# Side-chain substitutions in a minibinder against a PUA domain protein

The target was a PUA domain-containing protein from Ignisphaera aggregans.

Target sequence: MYLRVYSIYRSRCGRLIPATLRCRSIDEETTEMLMYMLIYQFGEESSRTLDLIDLEKIKICFSRRTKRIRAFLYRDKILSMVRASDFYIVPHIELGILLHKVLPFPKRRVVVAKEMVDDIVKGNSVFAKHIVKADESIRPYDEVLVVDEDDKLISVGRALLDYETMITATYGVAVQIREKIGEQK

Starting binder sequence: MKKKSKAEKVFDKMVKELAKMSKDSTKESRREVMKAIFKEVIASPDRDARHLFWTVFMAFFQKMIKLQ

Predicted structure:
Amino acid sequence: MYLRVYSIYRSRCGRLIPATLRCRSIDEETTEMLMYMLIYQFGEESSRTLDLIDLEKIKICFSRRTKRIRAFLYRDKILSMVRASDFYIVPHIELGILLHKVLPFPKRRVVVAKEMVDDIVKGNSVFAKHIVKADESIRPYDEVLVVDEDDKLISVGRALLDYETMITATYGVAVQIREKIGEQK
Amino acid sequence: MKKKSKAEKVFDKMVKELAKMSKDSTKESRREVMKAIFKEVIASPDRDARHLFWTVFMAFFQKMIKLQ
């Protein structure tokens, strides 16, 4: 018996994504929509992520019931989920890698002490006490890039604290990690 | 009596531009209108108002795509 769970892409549109989603190749209009979503959330520089990937390999996924956008796939792996209520992009690590390349430091960064990287990689949380620097614009529930002191990408995740609290708190979770470097493959 | 805020001006412009789209059938015309509206959304200085207008903008964008 196999103990490892593996992905099945096409059991009613794949086991990696909810069966309630319908996916198709992106086209000119939906590519433009993705560009607007990126710029709105991450700033104008983020549109350059679309220059770094093969657009023919991107799929857009909609809820079958509500017809709202729910995900983007790249090569049939999740690039991001999309929050239905406000169309906020929820990056997976492949999108995080692209954003890291195009967003200027310190934009969207949460910088952790280099000696804590191994512990962070083992866990699912960045504690406030391990943060040495962060983007001053971060608000709670922003999607962020967790990096070490050399701006080396560790993971993508969701901020739980604003900037001021992140850098001053001595306890508590500051970032909930979603996906780490080395997990995308 | 209340003067219109910048956010209310942006909302009024969005409604006007979207009404205009219902009369235009060309892809190019609709894309130009959506680009203009997006510029106003991004220019909104208040984060809460900008977020509201963003959700309205995206709801209309999705509807426009379904109609094609």

All structures and changes in binding described here came from computation, not from experiment.

## Trial 1: His51Arg, Trp54Lys, Met58Gln

Together, these substitutions in the binder's third helix were predicted to be very harmful. His51 had hydrogen-bonded to the target's Asp86, Trp54 had lain against its Tyr36, Met37 and Tyr40, and Met58 against its Met33, Met37 and Phe87. The variant could not be placed reliably on the target. Charged and polar groups probably suited this largely hydrophobic surface poorly, though no single substitution could be blamed. The starting design remained the current lead.

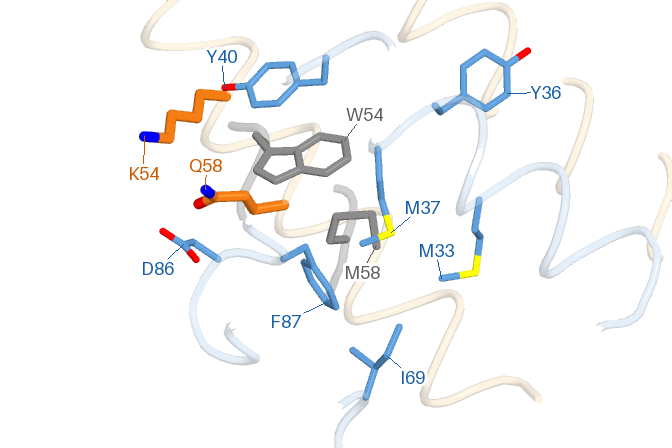
Trp54Lys and Met58Gln near the target's Met33, Tyr36, Met37, Tyr40 and Phe87, with old side chains gray, new ones orange and target residues blue. Throughout, dashed lines are the polar contacts of just the one model drawn; some don't hold up in repeat predictions, and the text doesn't count them.

## Trial 2: Phe38Leu, Gln62Glu, Ile65Leu

This combination was predicted to be harmful. In the second helix, Phe38 had covered the target's Tyr36, Ile39 and Tyr40, whereas leucine reached only Tyr36. Glu62 gained a salt bridge to the target's Arg68 but lost glutamine's hydrogen bond to the Ile69 backbone, plausibly because a carboxylate has no hydrogen to donate. Leu65 kept the target's Met33 and exchanged Thr30 for Glu29. The new salt bridge evidently did not offset the losses.

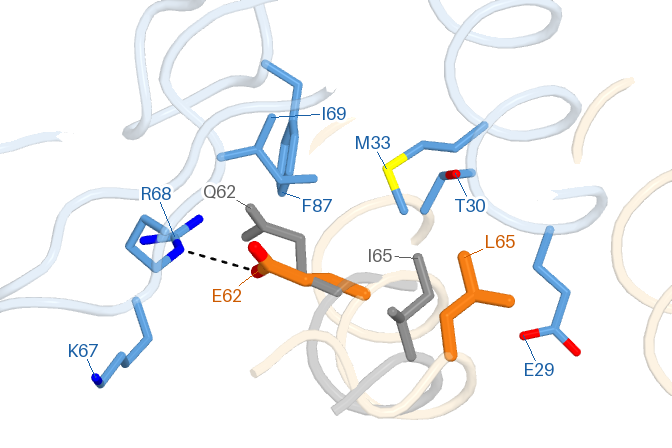
Gln62Glu and Ile65Leu with the target's Glu29, Thr30, Met33, Arg68 and Ile69.

## Trial 3: Arg31Tyr, Arg50Ile, Phe57Pro

The prediction for this set was very harmful. Arg31 had formed salt bridges with the target's Glu28 and Glu32, while Arg50 had rested on its Tyr40 and Phe57 on its Tyr36. No dependable binding arrangement emerged afterward. Tyrosine could not supply the positive charge, and proline may have disrupted the binder's third helix, but these effects were not separated.

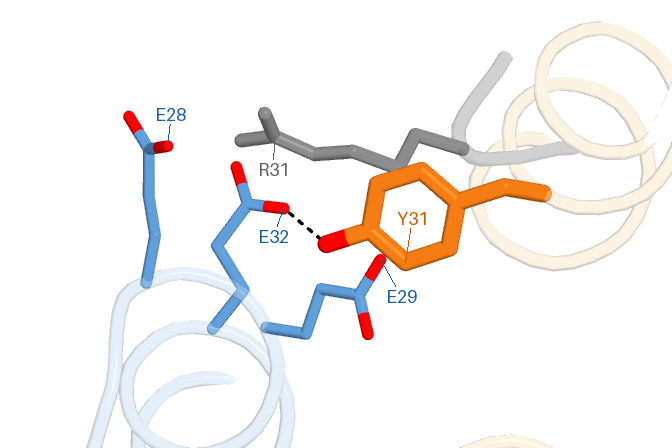
Arg31Tyr beside the target's Glu28, Glu29 and Glu32.

## Trial 4: Phe61Val

Phe61Val was predicted to be harmless, with no real gain, and was not kept. The third-helix phenylalanine had touched the target's Met33 and Tyr36, and valine retained only Met33. A smaller hydrophobic side chain apparently sufficed here.

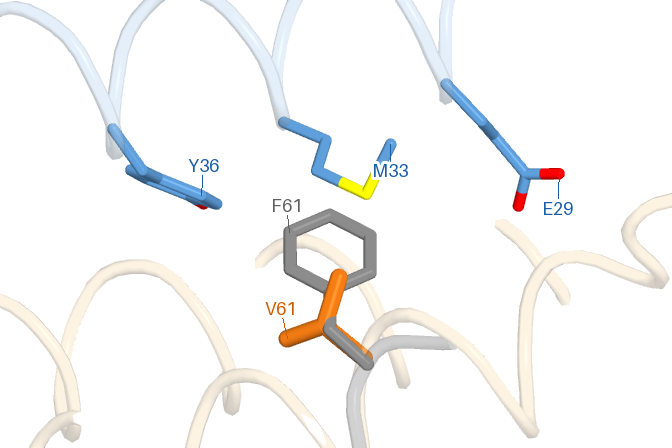
Phe61Val with the target's Glu29, Met33 and Tyr36.

## Trial 5: Ile65Val

Ile65Val was predicted to be helpful, and the variant became the current lead. Near the end of the third helix, isoleucine had met the target's Thr30 and Met33, whereas valine met Glu29. Elsewhere, the binder's Met34 gained contact with the target's Tyr36 and the His51 backbone hydrogen-bonded to Tyr40, while Phe57 left Tyr36 and Trp54 lost a hydrogen bond to the Asp86 backbone. The shorter side chain may have let the helix settle differently, although these mixed changes gave no clear explanation.

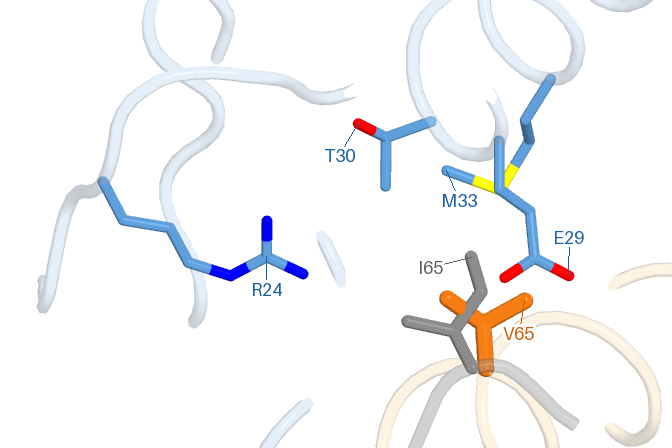
Ile65Val near the target's Arg24, Glu29, Thr30 and Met33.

## Trial 6: Val41Glu

On its own, Val41Glu was predicted to be very harmful. The second-helix valine had sat against the target's Tyr40. Glutamate made no lasting contact, and the binder's His51 also lost a hydrogen bond to that tyrosine. A likely cause was the cost of putting a charge where hydrophobic side chains gathered around the ring.

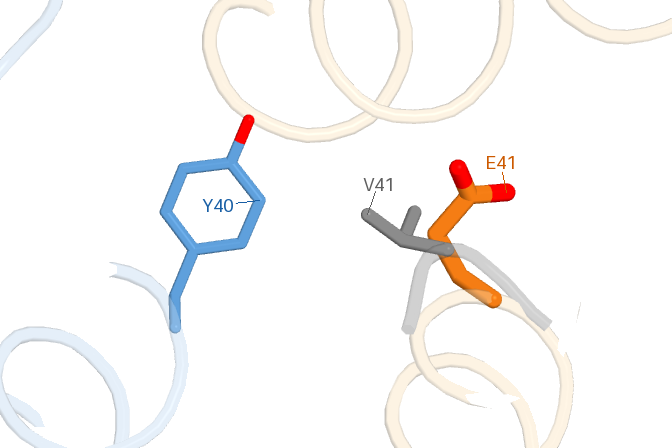
Val41Glu next to the target's Tyr40.

## Trial 7: Gln68Asn

Shortening the binder's last residue with Gln68Asn was predicted to be neutral, so the current lead stood. Both amides only grazed the target's Glu29. Contacts elsewhere came and went with no net effect, as might be expected for a conservative change at a loose chain end.

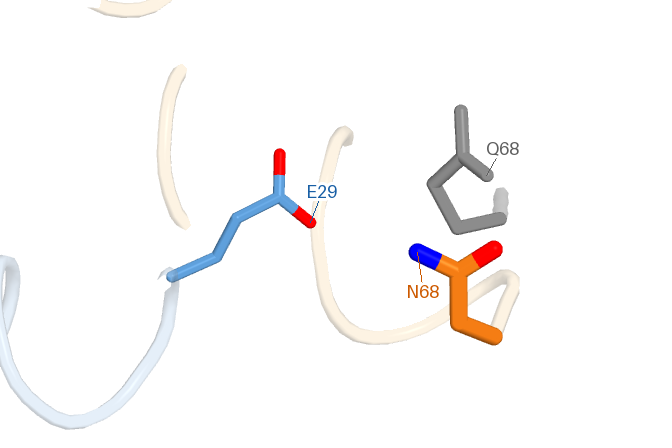
Gln68Asn and the target's Glu29.

## Trial 8: Met34Lys

Met34Lys came out as harmless in the prediction, but no better, and was not adopted. In the second helix, methionine had leaned on the target's Tyr36, while lysine formed salt bridges with its Glu29 and Glu32. Meanwhile, the binder's His51 lost its hydrogen bonding to Tyr40. Exposed salt bridges compete with water, which may be why matching the acidic patch brought no net benefit.

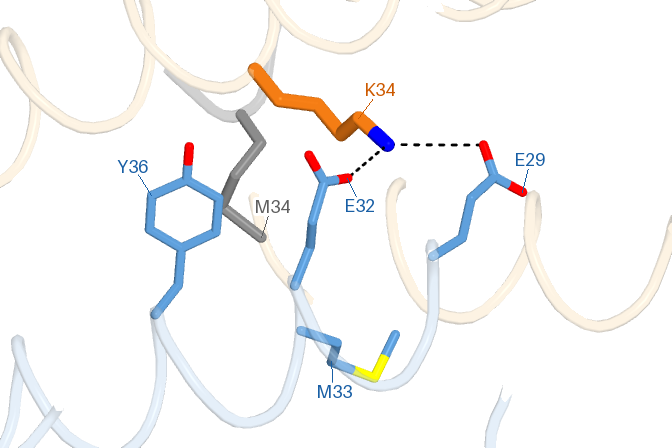
Met34Lys among the target's Glu29, Glu32, Met33 and Tyr36.

## Trial 9: Phe38Glu, Met58Gln, Lys66Glu

These three were jointly predicted to be very harmful. Glu38 kept the target's Tyr36, lost Ile39 and Tyr40, and came close to the like charge of Glu44. Gln58 held on to the target's Phe87 but neither Met33 nor Met37. In the binder's tail, Glu66 lost the contact lysine had made with the target's Lys67. The whole binder shifted, probably reflecting lost hydrophobic contact combined with charge repulsion.

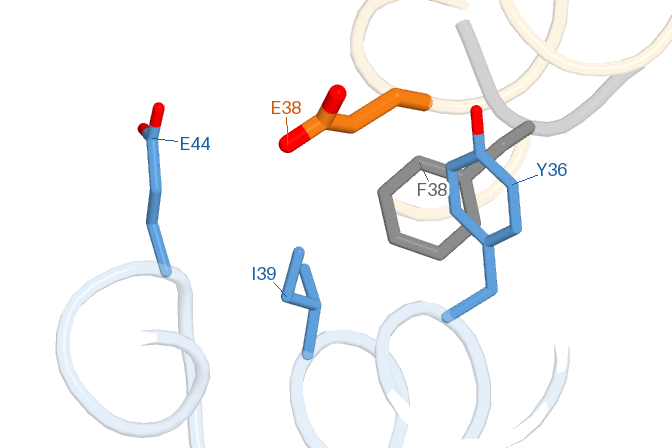
Phe38Glu with the target's Tyr36, Ile39 and Glu44, the old binder overlaid on the new pose.

## Trial 10: Arg47Glu

Reversing a charge with Arg47Glu was predicted to be harmless, and the current lead was unchanged. Early in the third helix, arginine had formed a salt bridge with the target's Asp142 while also lying against the positively charged Arg139. Glutamate engaged neither consistently. The attraction and repulsion may have roughly cancelled, leaving little to lose.

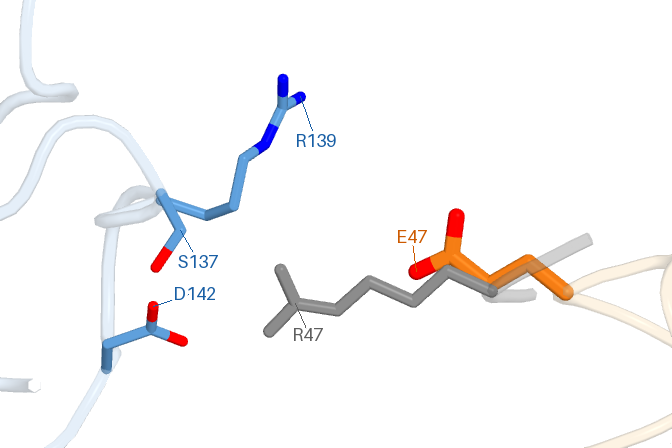
Arg47Glu near the target's Ser137, Arg139 and Asp142.

## Trial 11: Met58His

Met58His was predicted to be harmful. Methionine had reached the target's Met33, Met37 and Phe87, but histidine touched only Phe87, and the binder moved on the target. This substitution isolated position 58, and suggested that a rigid, polar ring filled the hydrophobic site less well than a flexible, nonpolar chain.

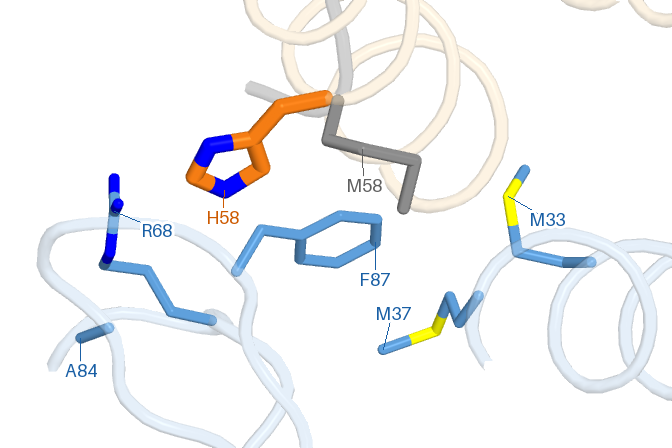
Met58His with the target's Met33, Met37 and Phe87.

## Trial 12: Met21Ala, Trp54Tyr, Gln68Gly

As a group, these were predicted to be helpful, and all three joined Ile65Val in the current lead. Position 21, in the first helix, had no persistent target contact before or after. Trp54 had touched the target's Tyr36, Met37 and Tyr40, while tyrosine kept Tyr40 and reached Phe87. The terminal residue went from brushing the target's Glu29 to brushing its Phe62 and Lys67.

The binder's Phe57 also regained Tyr36, although Val41 left Tyr40. A smaller aromatic ring may have fitted better, or glycine may have freed the tail, but the credit could not be assigned.

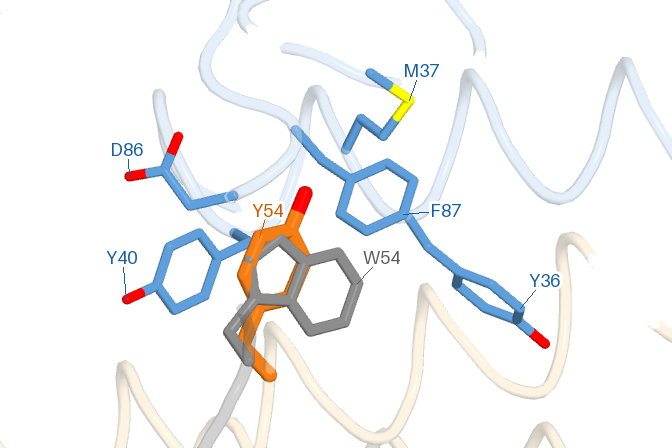
Trp54Tyr among the target's Tyr36, Met37, Tyr40, Asp86 and Phe87.

## Trial 13: Met58Asp, Ala59Trp, Gln62Trp

This third-helix trio was predicted to be very harmful. All three original residues had touched the target's Phe87, with Met58 also contacting Met33 and Met37, and Gln62 hydrogen-bonding to the Ile69 backbone. The variant's position on the target was too uncertain to read contacts from. A charge in the hydrophobic site and crowding by the tryptophans were both plausible causes.

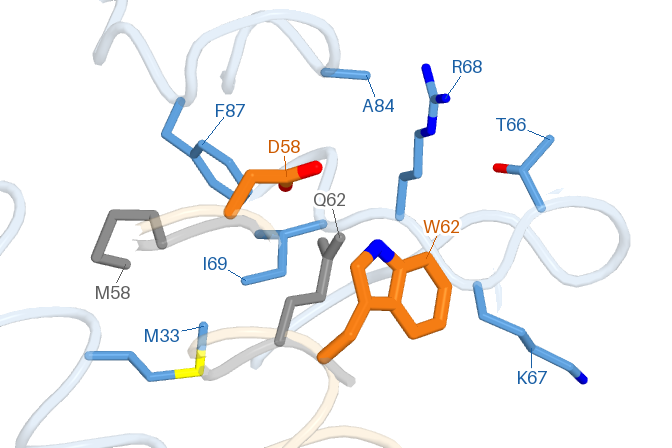
Gln62Trp and Met58Asp near the target's Met33, Arg68, Ile69 and Phe87, with the variant overlaid on the earlier design's pose.

## Trial 14: Lys27His, Phe38Leu, His51Val

Taken together, these substitutions were predicted to be very harmful. His27, in the second helix, met the target's Glu29 more closely than lysine had. This time, Leu38 retained the target's Tyr36, Ile39 and Tyr40. Val51, however, could not make histidine's hydrogen bonds to Tyr40 and Asp86, and the binder's Thr55 lost Asp86 too. That made His51Val the likeliest cause, although it was not tested alone.

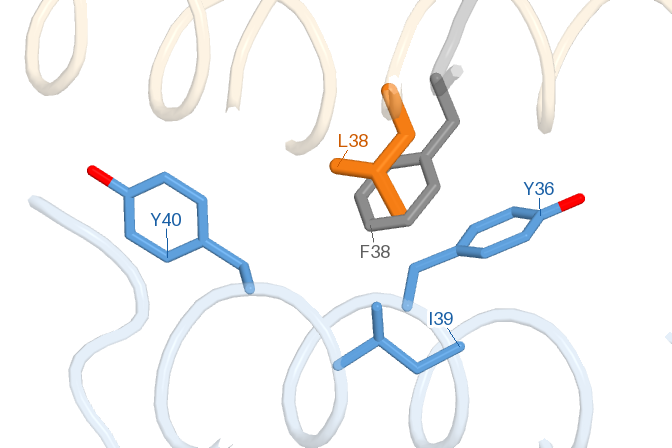
Phe38Leu against the target's Tyr36, Ile39 and Tyr40.

## Trial 15: Phe60Tyr

The prediction for Phe60Tyr was neutral, and it was not carried forward. Neither ring at this third-helix position made sustained contact with the target, so the added hydroxyl presumably had nothing to offer the interface.

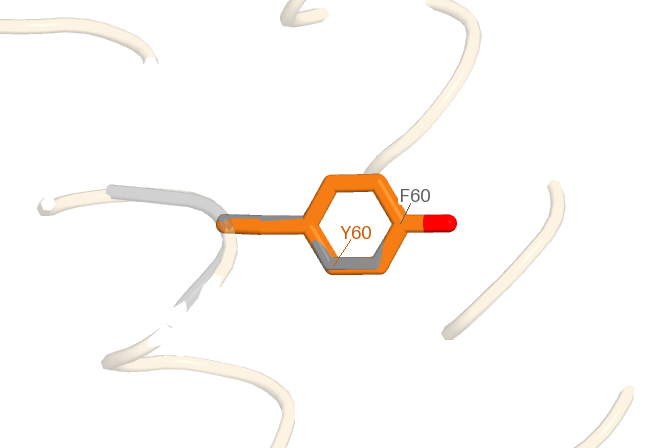
Phe60Tyr, with no target residue near enough to be drawn.

## Trial 16: Arg30Asn, Met58Phe, Leu67Pro

In combination, these were predicted to be very harmful. Asn30, in the second helix, lost arginine's salt bridge to the target's Glu29. Phe58 touched the same target residues as methionine, though it may have fitted them differently. In the tail, Leu67 had nestled against the target's Ile60, Phe62 and Ile69. Proline kept Phe62 and a backbone hydrogen bond to Arg24, but exchanged both isoleucines for the target's Lys67. The lost salt bridge and reduced hydrophobic contact could each have contributed.

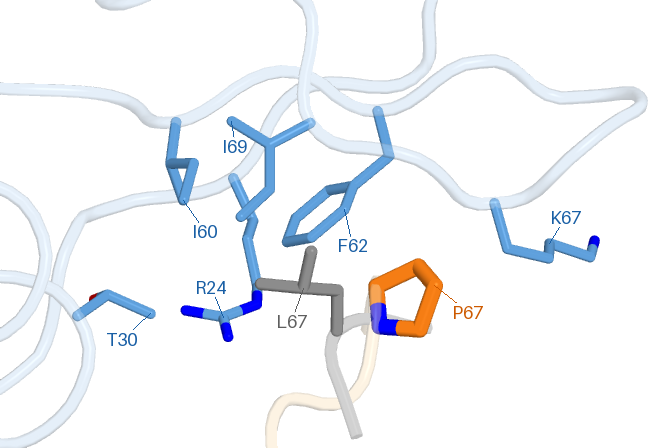
Leu67Pro with the target's Arg24, Ile60, Phe62, Lys67 and Ile69.

## Trial 17: Arg47Trp, Phe61Ile, Gly68Met

The predicted effect of this set was harmful. Trp47 lost arginine's contact with the target's Arg139, Ile61 kept the target's Met33 and Tyr36 but lost Glu32, and Met68 lay against its Glu29. Elsewhere, the binder's His51 lost its hydrogen bond to Asp86, and Thr55 lost contact with the same residue. Since positions 47 and 61 had tolerated other substitutions, this weaker hold on Asp86 may have mattered more, though its origin was unclear.

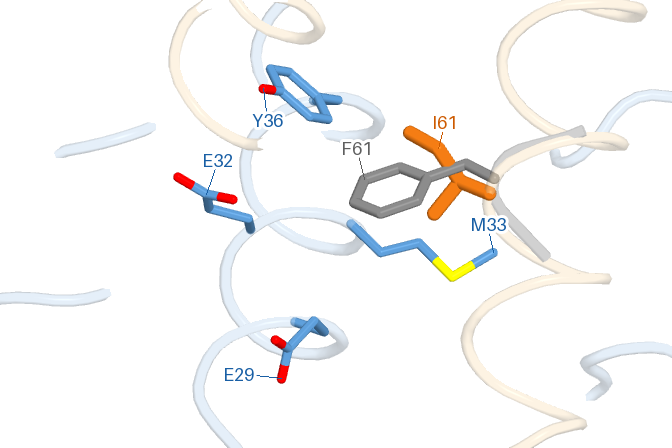
Phe61Ile beside the target's Glu29, Glu32, Met33 and Tyr36.

## Trial 18: Phe61Leu

Phe61Leu was predicted to be harmless, without improving on the current lead. Leucine kept the target's Met33 and Tyr36 and gave up Glu32, while the binder's Gln62 gained contact with Met33. As with valine earlier, the result suggested that this position did not need an aromatic ring.

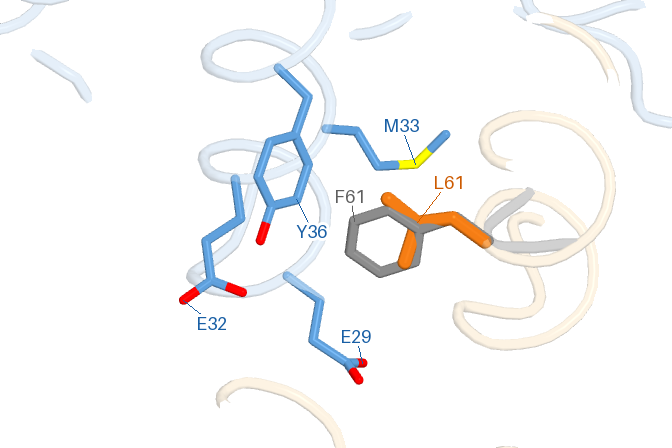
Phe61Leu near the target's Glu29, Glu32, Met33 and Tyr36.

## The final design and what the target wants

The best design came from trial 12 and carried Met21Ala, Trp54Tyr, Ile65Val and Gln68Gly. It was predicted to be a large improvement on the start, with a confidently modelled interface.

Final binder sequence: MKKKSKAEKVFDKMVKELAKASKDSTKESRREVMKAIFKEVIASPDRDARHLFYTVFMAFFQKMVKLG

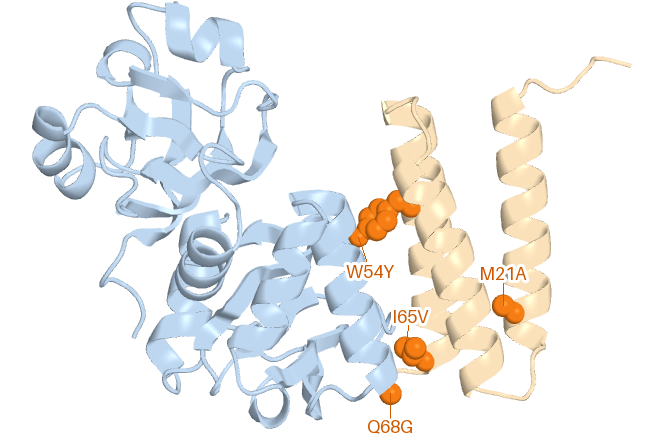
The final complex, with the target pale blue, the binder pale orange and side chains that differ from the start as orange spheres.

The predictions favored hydrophobic coverage of the target's Met33, Tyr36, Met37, Tyr40 and Phe87. On the binder, that meant methionine at 58, aromatic rings at 38, 54 and 57, and nonpolar residues at 41 and 61, with some freedom of size at 61. Valine was preferred to isoleucine at 65. Single substitutions supported the choices at 41, 58, 61 and 65, while the rest relied on contacts and grouped changes.

Around that core, the favored design used His51 to hydrogen-bond with the target's Tyr40 and Asp86, and Gln62 to reach its Ile69 backbone. The binder's Arg30 and Arg31 paired with the target's Glu28, Glu29 and Glu32, and Leu67 covered its Ile60, Phe62 and Ile69. Binder positions 34, 47 and 60 each tolerated a substitution.

The clearest things to avoid, according to the predictions, were a negative charge at binder position 41 and a polar side chain at 58. Less certain warnings applied to replacing His51, introducing proline, and adding bulk at 59 and 62. New salt bridges brought no predicted gain when they came at the expense of hydrophobic contacts or hydrogen bonds.